# Designing a nanobody against the heme-degrading monooxygenase HmoA

An arginine on a helix of HmoA, a heme-degrading monooxygenase from Actinomycetes, gave this site a positive charge amid a patch of glycines, prolines and hydrophobic side chains. The binder was a nanobody. All structures and binding effects described here were computed, not measured in a laboratory.

Target sequence: MALEIALIDVVAGQEEAFEAAYREARRQLTAAGALSIRMTRGIETPTRFVLLVEWDSVETHEAFRAGEGFPIWRGLIGPHFANAPHVEHFNDVEG

Starting nanobody: QVQLVESGGGLVQPGGSLRLSCVDSRSLISTGFVNWYRQAPGKERELVAALSLNGYPGYADSVKGRFTISRDNAKNTVYLQMRDLKPEDTAVYYCNLFDEDSYKAYPWGQGTQVTVSS

Modelled complex:
């Protein structure tokens, strides 16, 4: 499994619109095989959001980006970005 | 100053067709996501179609199979081909470009009115 972390800065004043767009757009991630989805908003910096998505692999996330759901996802949330999101993937550290 | 101009709207009967155009005066459509939105009276603006940089299209469920988005880079134009139009497609249609390099959205234009009535 791979955990996607996307750090998203949203244009000041568009935070609630971004949240609404996310709620509409998240079904595109589910349809593409996302195992879990969590969107979080910064406490210290309320214009900053962190999206956490669990995929079975990085390749599954890459397939989403090349598939039909991605244009809808980006068309809904992308207009609210203040800059390029930072995206990385992580493995669990065994406990 | 970047401007997108929508055109091609009009009055059409149910079952008819229209092709909307979105022209980019600065030839930037090849560098970004191009989206079509619509807004019916008393409703919020909704996404209708989107076209990624690699040319992969996405459509709202309500128009899937009836609308086609395409890009002609030589003419700096994005099209929305609408077929089998229904009264519920009546709205002002807007195009927008999200620039992948600057991550900025273009300002909304005036839009083009589509009216579907018998």

Residues are numbered sequentially along each chain, not by an antibody scheme. Every change was made in the binder, on the best design so far, called the parent sequence. Initially, binder framework residues Tyr37 and Leu47 lay against the target helix around Gly75, while CDR3's Glu100 formed a salt bridge with target Arg74.

1. G58I+A105Y. Gly58 in CDR2 skimmed target Glu68, Pro71 and Ile72, and Ala105 in CDR3 rested on target Pro79. Taken together, the changes appeared to strongly disfavor predicted binding. No reliable bound arrangement emerged, perhaps because one or both larger side chains lacked room.

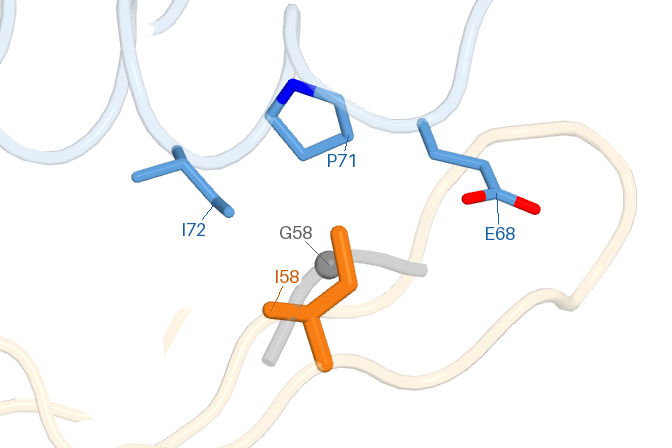
G58I beside target Glu68, Pro71 and Ile72, with the old side chain gray, the new one orange and target residues blue. Only one of the repeated predictions is pictured each time, with dashes for its possible hydrogen bonds; the text counts only contacts that most of the models share.

2. F33W+G58D. Phe33 in CDR1 contacted target Phe70, Pro71 and Arg74, while Gly58 lay near target Glu68. The sequence containing both changes was predicted to bind far more loosely. Its placement was uncertain. Tryptophan may have crowded the helix, or the aspartate may have repelled Glu68.

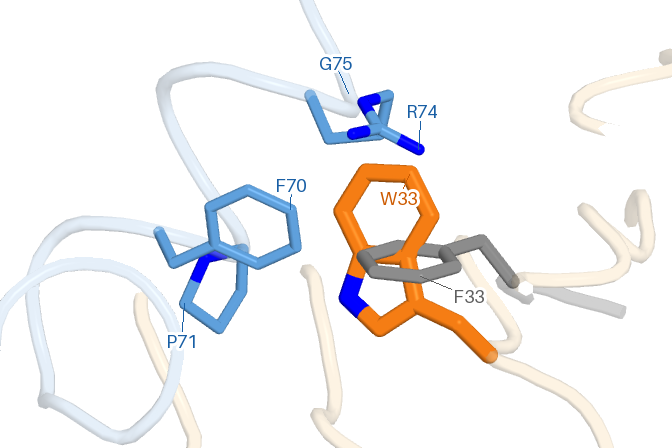
F33W with target Phe70, Pro71, Arg74 and Gly75.

3. S52Q+G58R+A105P. Ser52 in CDR2 and Gly58 both grazed target Pro71, and Ala105 met target Pro79. In this variant, the binder's modelled hold was much weaker. It could not be docked convincingly. Hydrophobic, acidic and basic replacements for Gly58 had now fared alike, suggesting a lack of space, although none was tested alone.

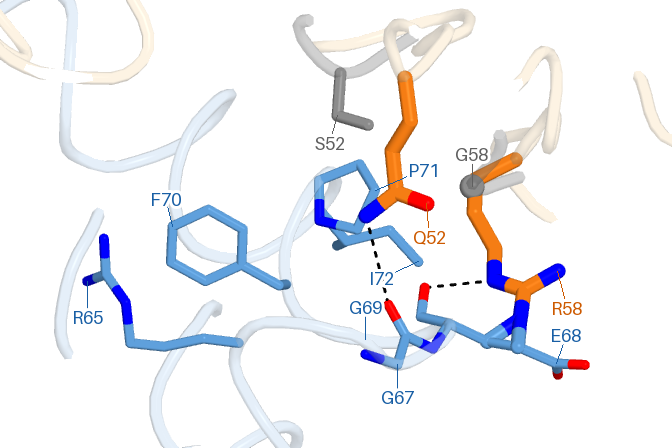
G58R+S52Q near target Glu68, Pro71 and Ile72.

4. Y56S+Y59R+Y103F. In CDR2, Tyr56 covered target Gly67, Glu68 and Pro71, and Tyr59 brushed target Ile72. CDR3's Tyr103 lay along target Phe81 and Asn83 through Pro85. This binder was a weaker predicted hit than the parent sequence. Ser56 and Arg59 made only glancing contacts, Phe103 met target Arg74 and Ala84, and binder Phe33 left Pro71. Nothing evidently made up for the lost packing.

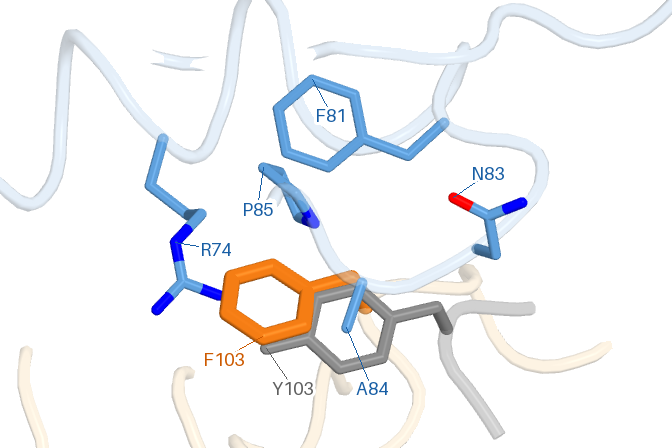
Y103F with target Arg74, Phe81, Asn83 and Ala84.

5. Y56F+Y103F. Both tyrosines, one at target Glu68 and the other along the loop around target Ala84, lost their hydroxyls. In the computational screen, this was predicted to weaken binding. The complex was poorly defined, and since neither hydroxyl had shown a hydrogen bond to the target, the contacts offered no explanation.

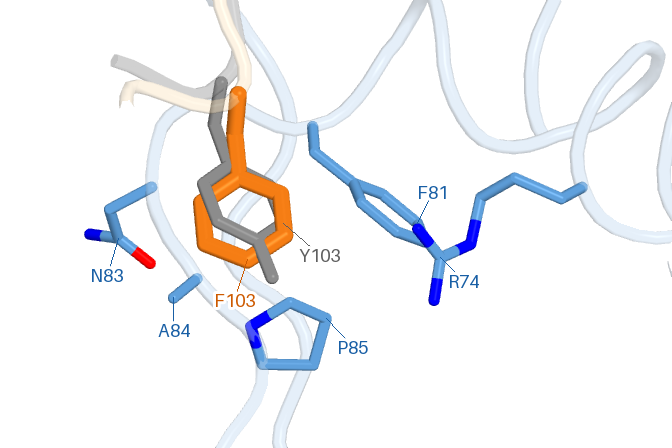
Y103F laid onto the earlier design's pose, near target Phe81, Asn83 and Ala84.

6. Y56I+Y103G+K104R. The same two tyrosines were replaced, along with CDR3's Lys104, which had no lasting target contact. Against the target, this made for a better predicted binder, and it became the parent sequence. Ile56 contacted target Glu68, Arg104 reached target Ala82, and binder Ser102 gained a backbone-to-backbone hydrogen bond with target Ala84. Binder Tyr37 gained target Pro79, though Phe33 lost Pro71. Glycine may have let CDR3 settle against the target loop.

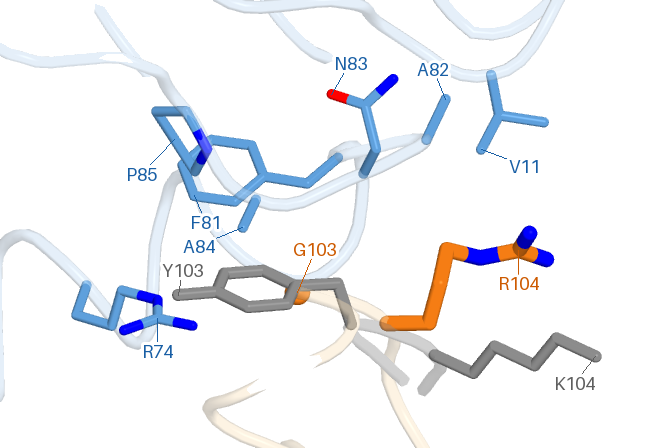
Y103G+K104R beside target Phe81, Ala82, Asn83 and Ala84.

7. S52G+F98D. Ser52 lightly touched target Pro71, and CDR3's Phe98 lay over target Gly78 and Pro79. Taken as a pair, the changes appeared to disfavor binding in the model. Asp98 formed a salt bridge with target Arg74, and binder Asn54 hydrogen-bonded to target Ala66's backbone, but Arg104 left Ala82. The new polar contacts apparently did not repay the lost packing.

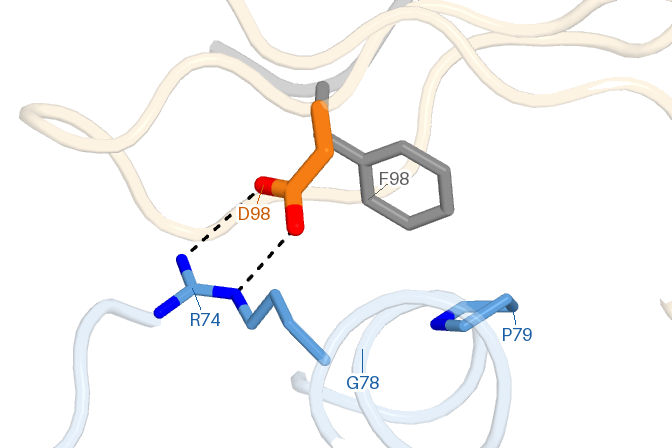
F98D with target Arg74, Gly78 and Pro79.

8. N35I+P57Q+F98Y. Asn35 in CDR1 skimmed target Gly75, Pro57 in CDR2 skimmed target Glu68 and Pro71, and Phe98 covered target Gly78 and Pro79. The sequence containing these changes was expected to bind far more loosely. Tyr98 kept Gly78 but lost Pro79, while Ile35 pressed against Gly75 and binder Phe33 and Ile56 gained Pro71. These contacts did not explain so large a drop.

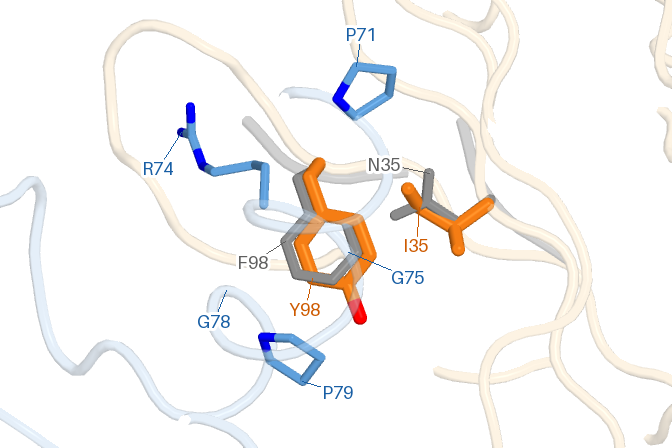
F98Y+N35I near target Gly75, Gly78 and Pro79.

9. F33D+S102N. Phe33 now rested only on target Phe70, and CDR3's Ser102 bonded to target Ala84 through its backbone. In this variant, the predicted hold was stronger, and both changes were carried forward. Asp33 formed a salt bridge with target Arg74, and Asn102 kept the backbone bond. Binder Arg104 gained a hydrogen bond to target Ala82's backbone, and Ala105 met Pro79. Pairing with Arg74 while retaining Phe98 plausibly helped, though neither change was isolated.

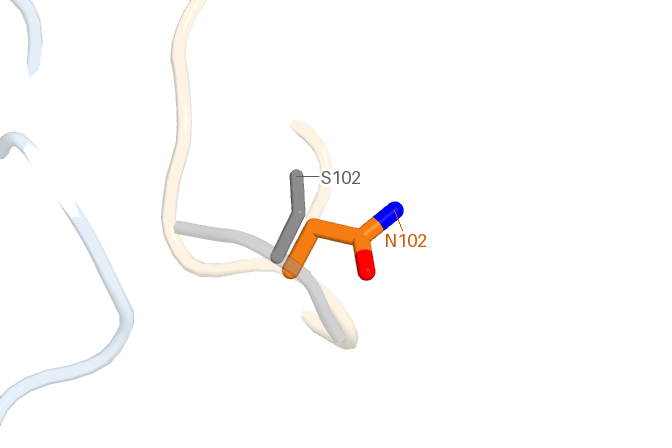
S102N, with no target residue close enough to be drawn.

10. D99L+A105S. CDR3's Asp99 had no persistent target contact, and Ala105 sat against target Pro79. This binder was a stronger predicted hit and replaced the parent sequence. Leu99 also stayed off the target, and Ser105 only grazed Gly78 and Pro79. However, binder Tyr37 gained packing against target Gly75, as did Glu100 against target Arg74, suggesting an indirect effect through CDR3's shape.

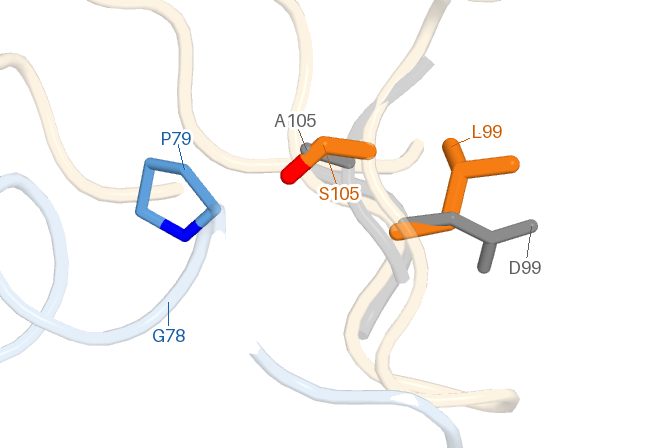
A105S+D99L with target Gly78 and Pro79.

11. G32S+F98I+S105N. Gly32 in CDR1 made no regular contact, Phe98 now spanned target Arg74, Gly78 and Phe81, and Ser105 brushed target Gly78 and Pro79. The calculations predicted greatly weakened binding. Asn105 met Pro79, but Ile98 retained only Arg74. Binder Tyr37 and Glu100 lost their recent packing, and Glu100 lost a salt bridge with target Arg65. Isoleucine probably could not cover the ring's footprint.

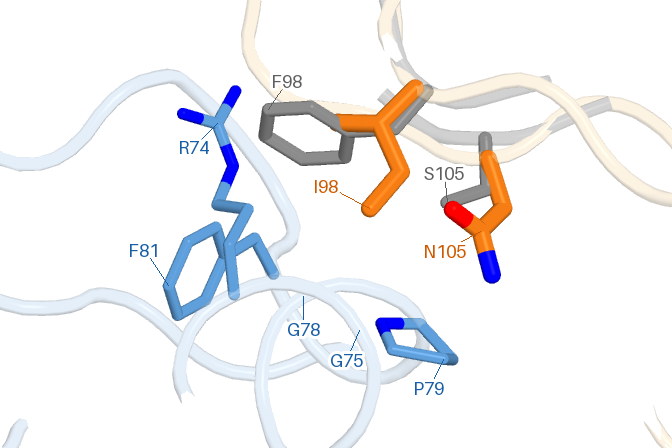
F98I+S105N with target Arg74, Gly78, Pro79 and Phe81.

12. D33R+S105E. Asp33 paired with target Arg74, and Ser105 lay near target Pro79. The changes made for a much worse binder in the model. No dependable complex was found. Replacing the salt bridge with facing positive charges was a likely cause, though Glu105 may have contributed.

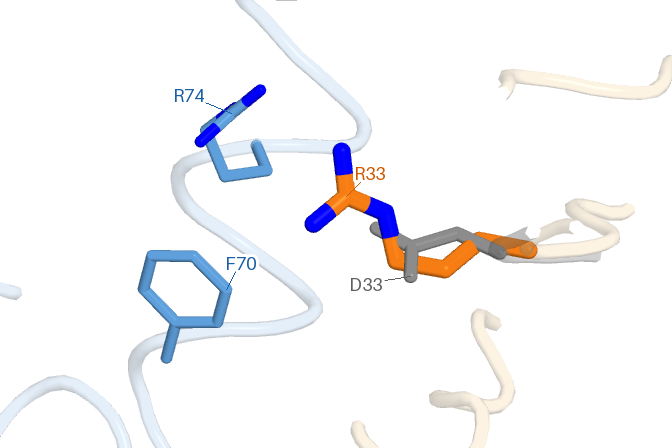
D33R beside target Phe70 and Arg74.

13. S52V+G103S. Ser52 grazed target Pro71, and Gly103 skirted target Gly78, Phe81, Asn83 and Ala84. Together, the changes appeared to heavily disfavor computed binding. Val52 gained packing against target Phe70 and Pro71, but Ser103 held no stable contact, and binder Tyr37 and Glu100 suffered the same losses as in trial 11. Even a small side chain at 103 may have disturbed CDR3.

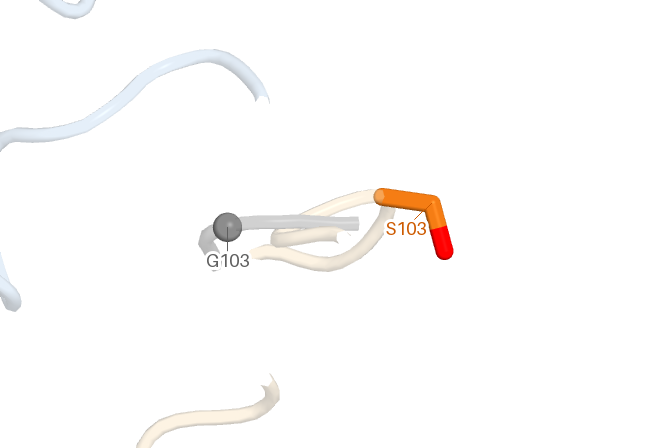
G103S, with the old binder laid onto the new pose and no target residue close enough to be drawn.

14. G103T+S105Y. Gly103 lay close to target Asn83 and Ala84, and Ser105 to target Gly78 and Pro79. This sequence was predicted to bind much more loosely. Tyr105 covered Gly78 and Pro79, but Thr103 sat clear of the target, binder Asn102 lost its backbone bond to Ala84, and Tyr37 and Glu100 again lost packing. CDR3 seemed to need glycine's compactness or flexibility.

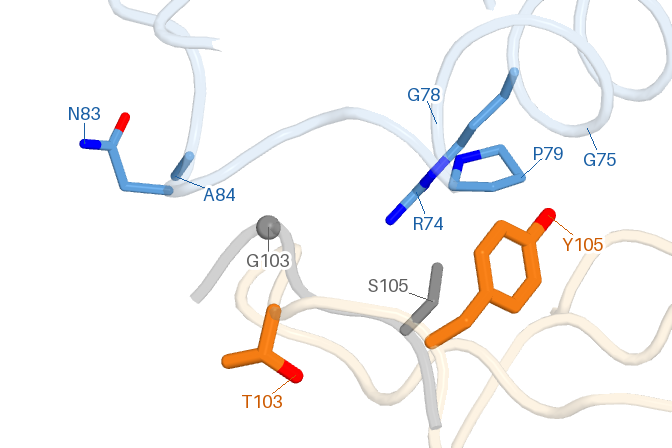
G103T+S105Y near target Gly78, Pro79, Asn83 and Ala84.

15. D33E+F98H. Asp33 and Phe98 both engaged target Arg74, the ring also reaching target Gly78 and Phe81. In this variant, the computed hold was far weaker. The binding mode was unresolved. Glutamate may have been too long despite keeping the charge, or histidine too polar for the patch.

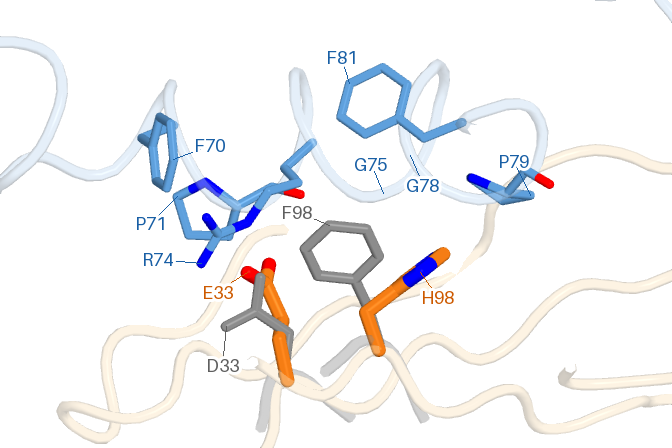
F98H+D33E laid onto the earlier design's pose, near target Arg74, Gly78 and Phe81.

16. D33F+N35R. Asp33 formed its salt bridge with target Arg74, and Asn35 skimmed target Gly75. This binder was a far weaker predicted hit than the parent sequence. It found no credible placement. Phenylalanine had been tolerated at 33 earlier, so the long, positive Arg35 near Arg74 may have compounded the loss of the bridge.

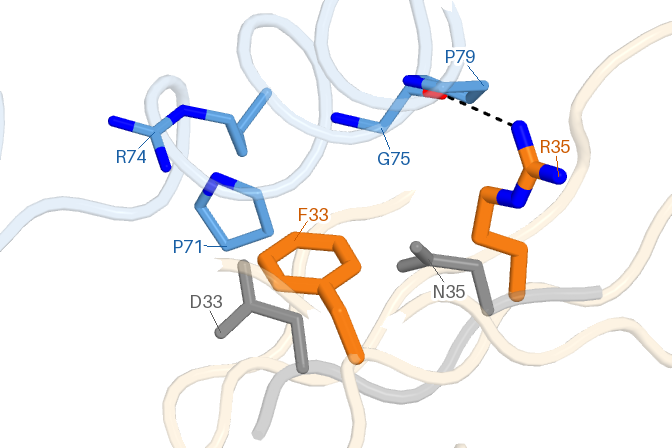
D33F+N35R with target Pro71, Arg74, Gly75 and Pro79.

The best design came from trial 10 and carried F33D+Y56I+D99L+S102N+Y103G+K104R+A105S. It was predicted to bind far better than the starting nanobody, with a confidently modelled interface.

Final sequence: QVQLVESGGGLVQPGGSLRLSCVDSRSLISTGDVNWYRQAPGKERELVAALSLNGIPGYADSVKGRFTISRDNAKNTVYLQMRDLKPEDTAVYYCNLFLEDNGRSYPWGQGTQVTVSS

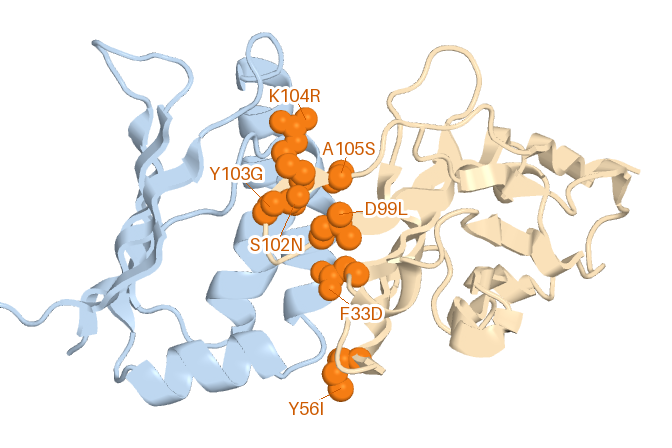
The final complex, with the target pale blue, the binder pale orange and side chains that differ from the start as orange spheres.

Against this target, the predictions favored surrounding Arg74 with two acidic binder residues, Asp33 and Glu100, the latter also reaching target Arg65. Binder Asp61 supplied another salt bridge, to target Arg27. They also favored hydrophobic cover for the helical surface: binder Phe98 over target Arg74, Gly78 and Phe81, Leu47 and Ala50 along target Pro71 to Leu76, and Tyr37 packing against and hydrogen-bonding to target Gly75. Binder Ile56 sufficed beside target Glu68. At the target loop, the preferred CDR3 had glycine at 103, a backbone bond from 102 to target Ala84, and Arg104 against target Ala82.

The predictions argued against replacing binder Gly58, Phe98 or Gly103, enlarging Ser105, or placing positive charge near target Arg74. Because changes always came in groups, these single-position preferences remain inferences.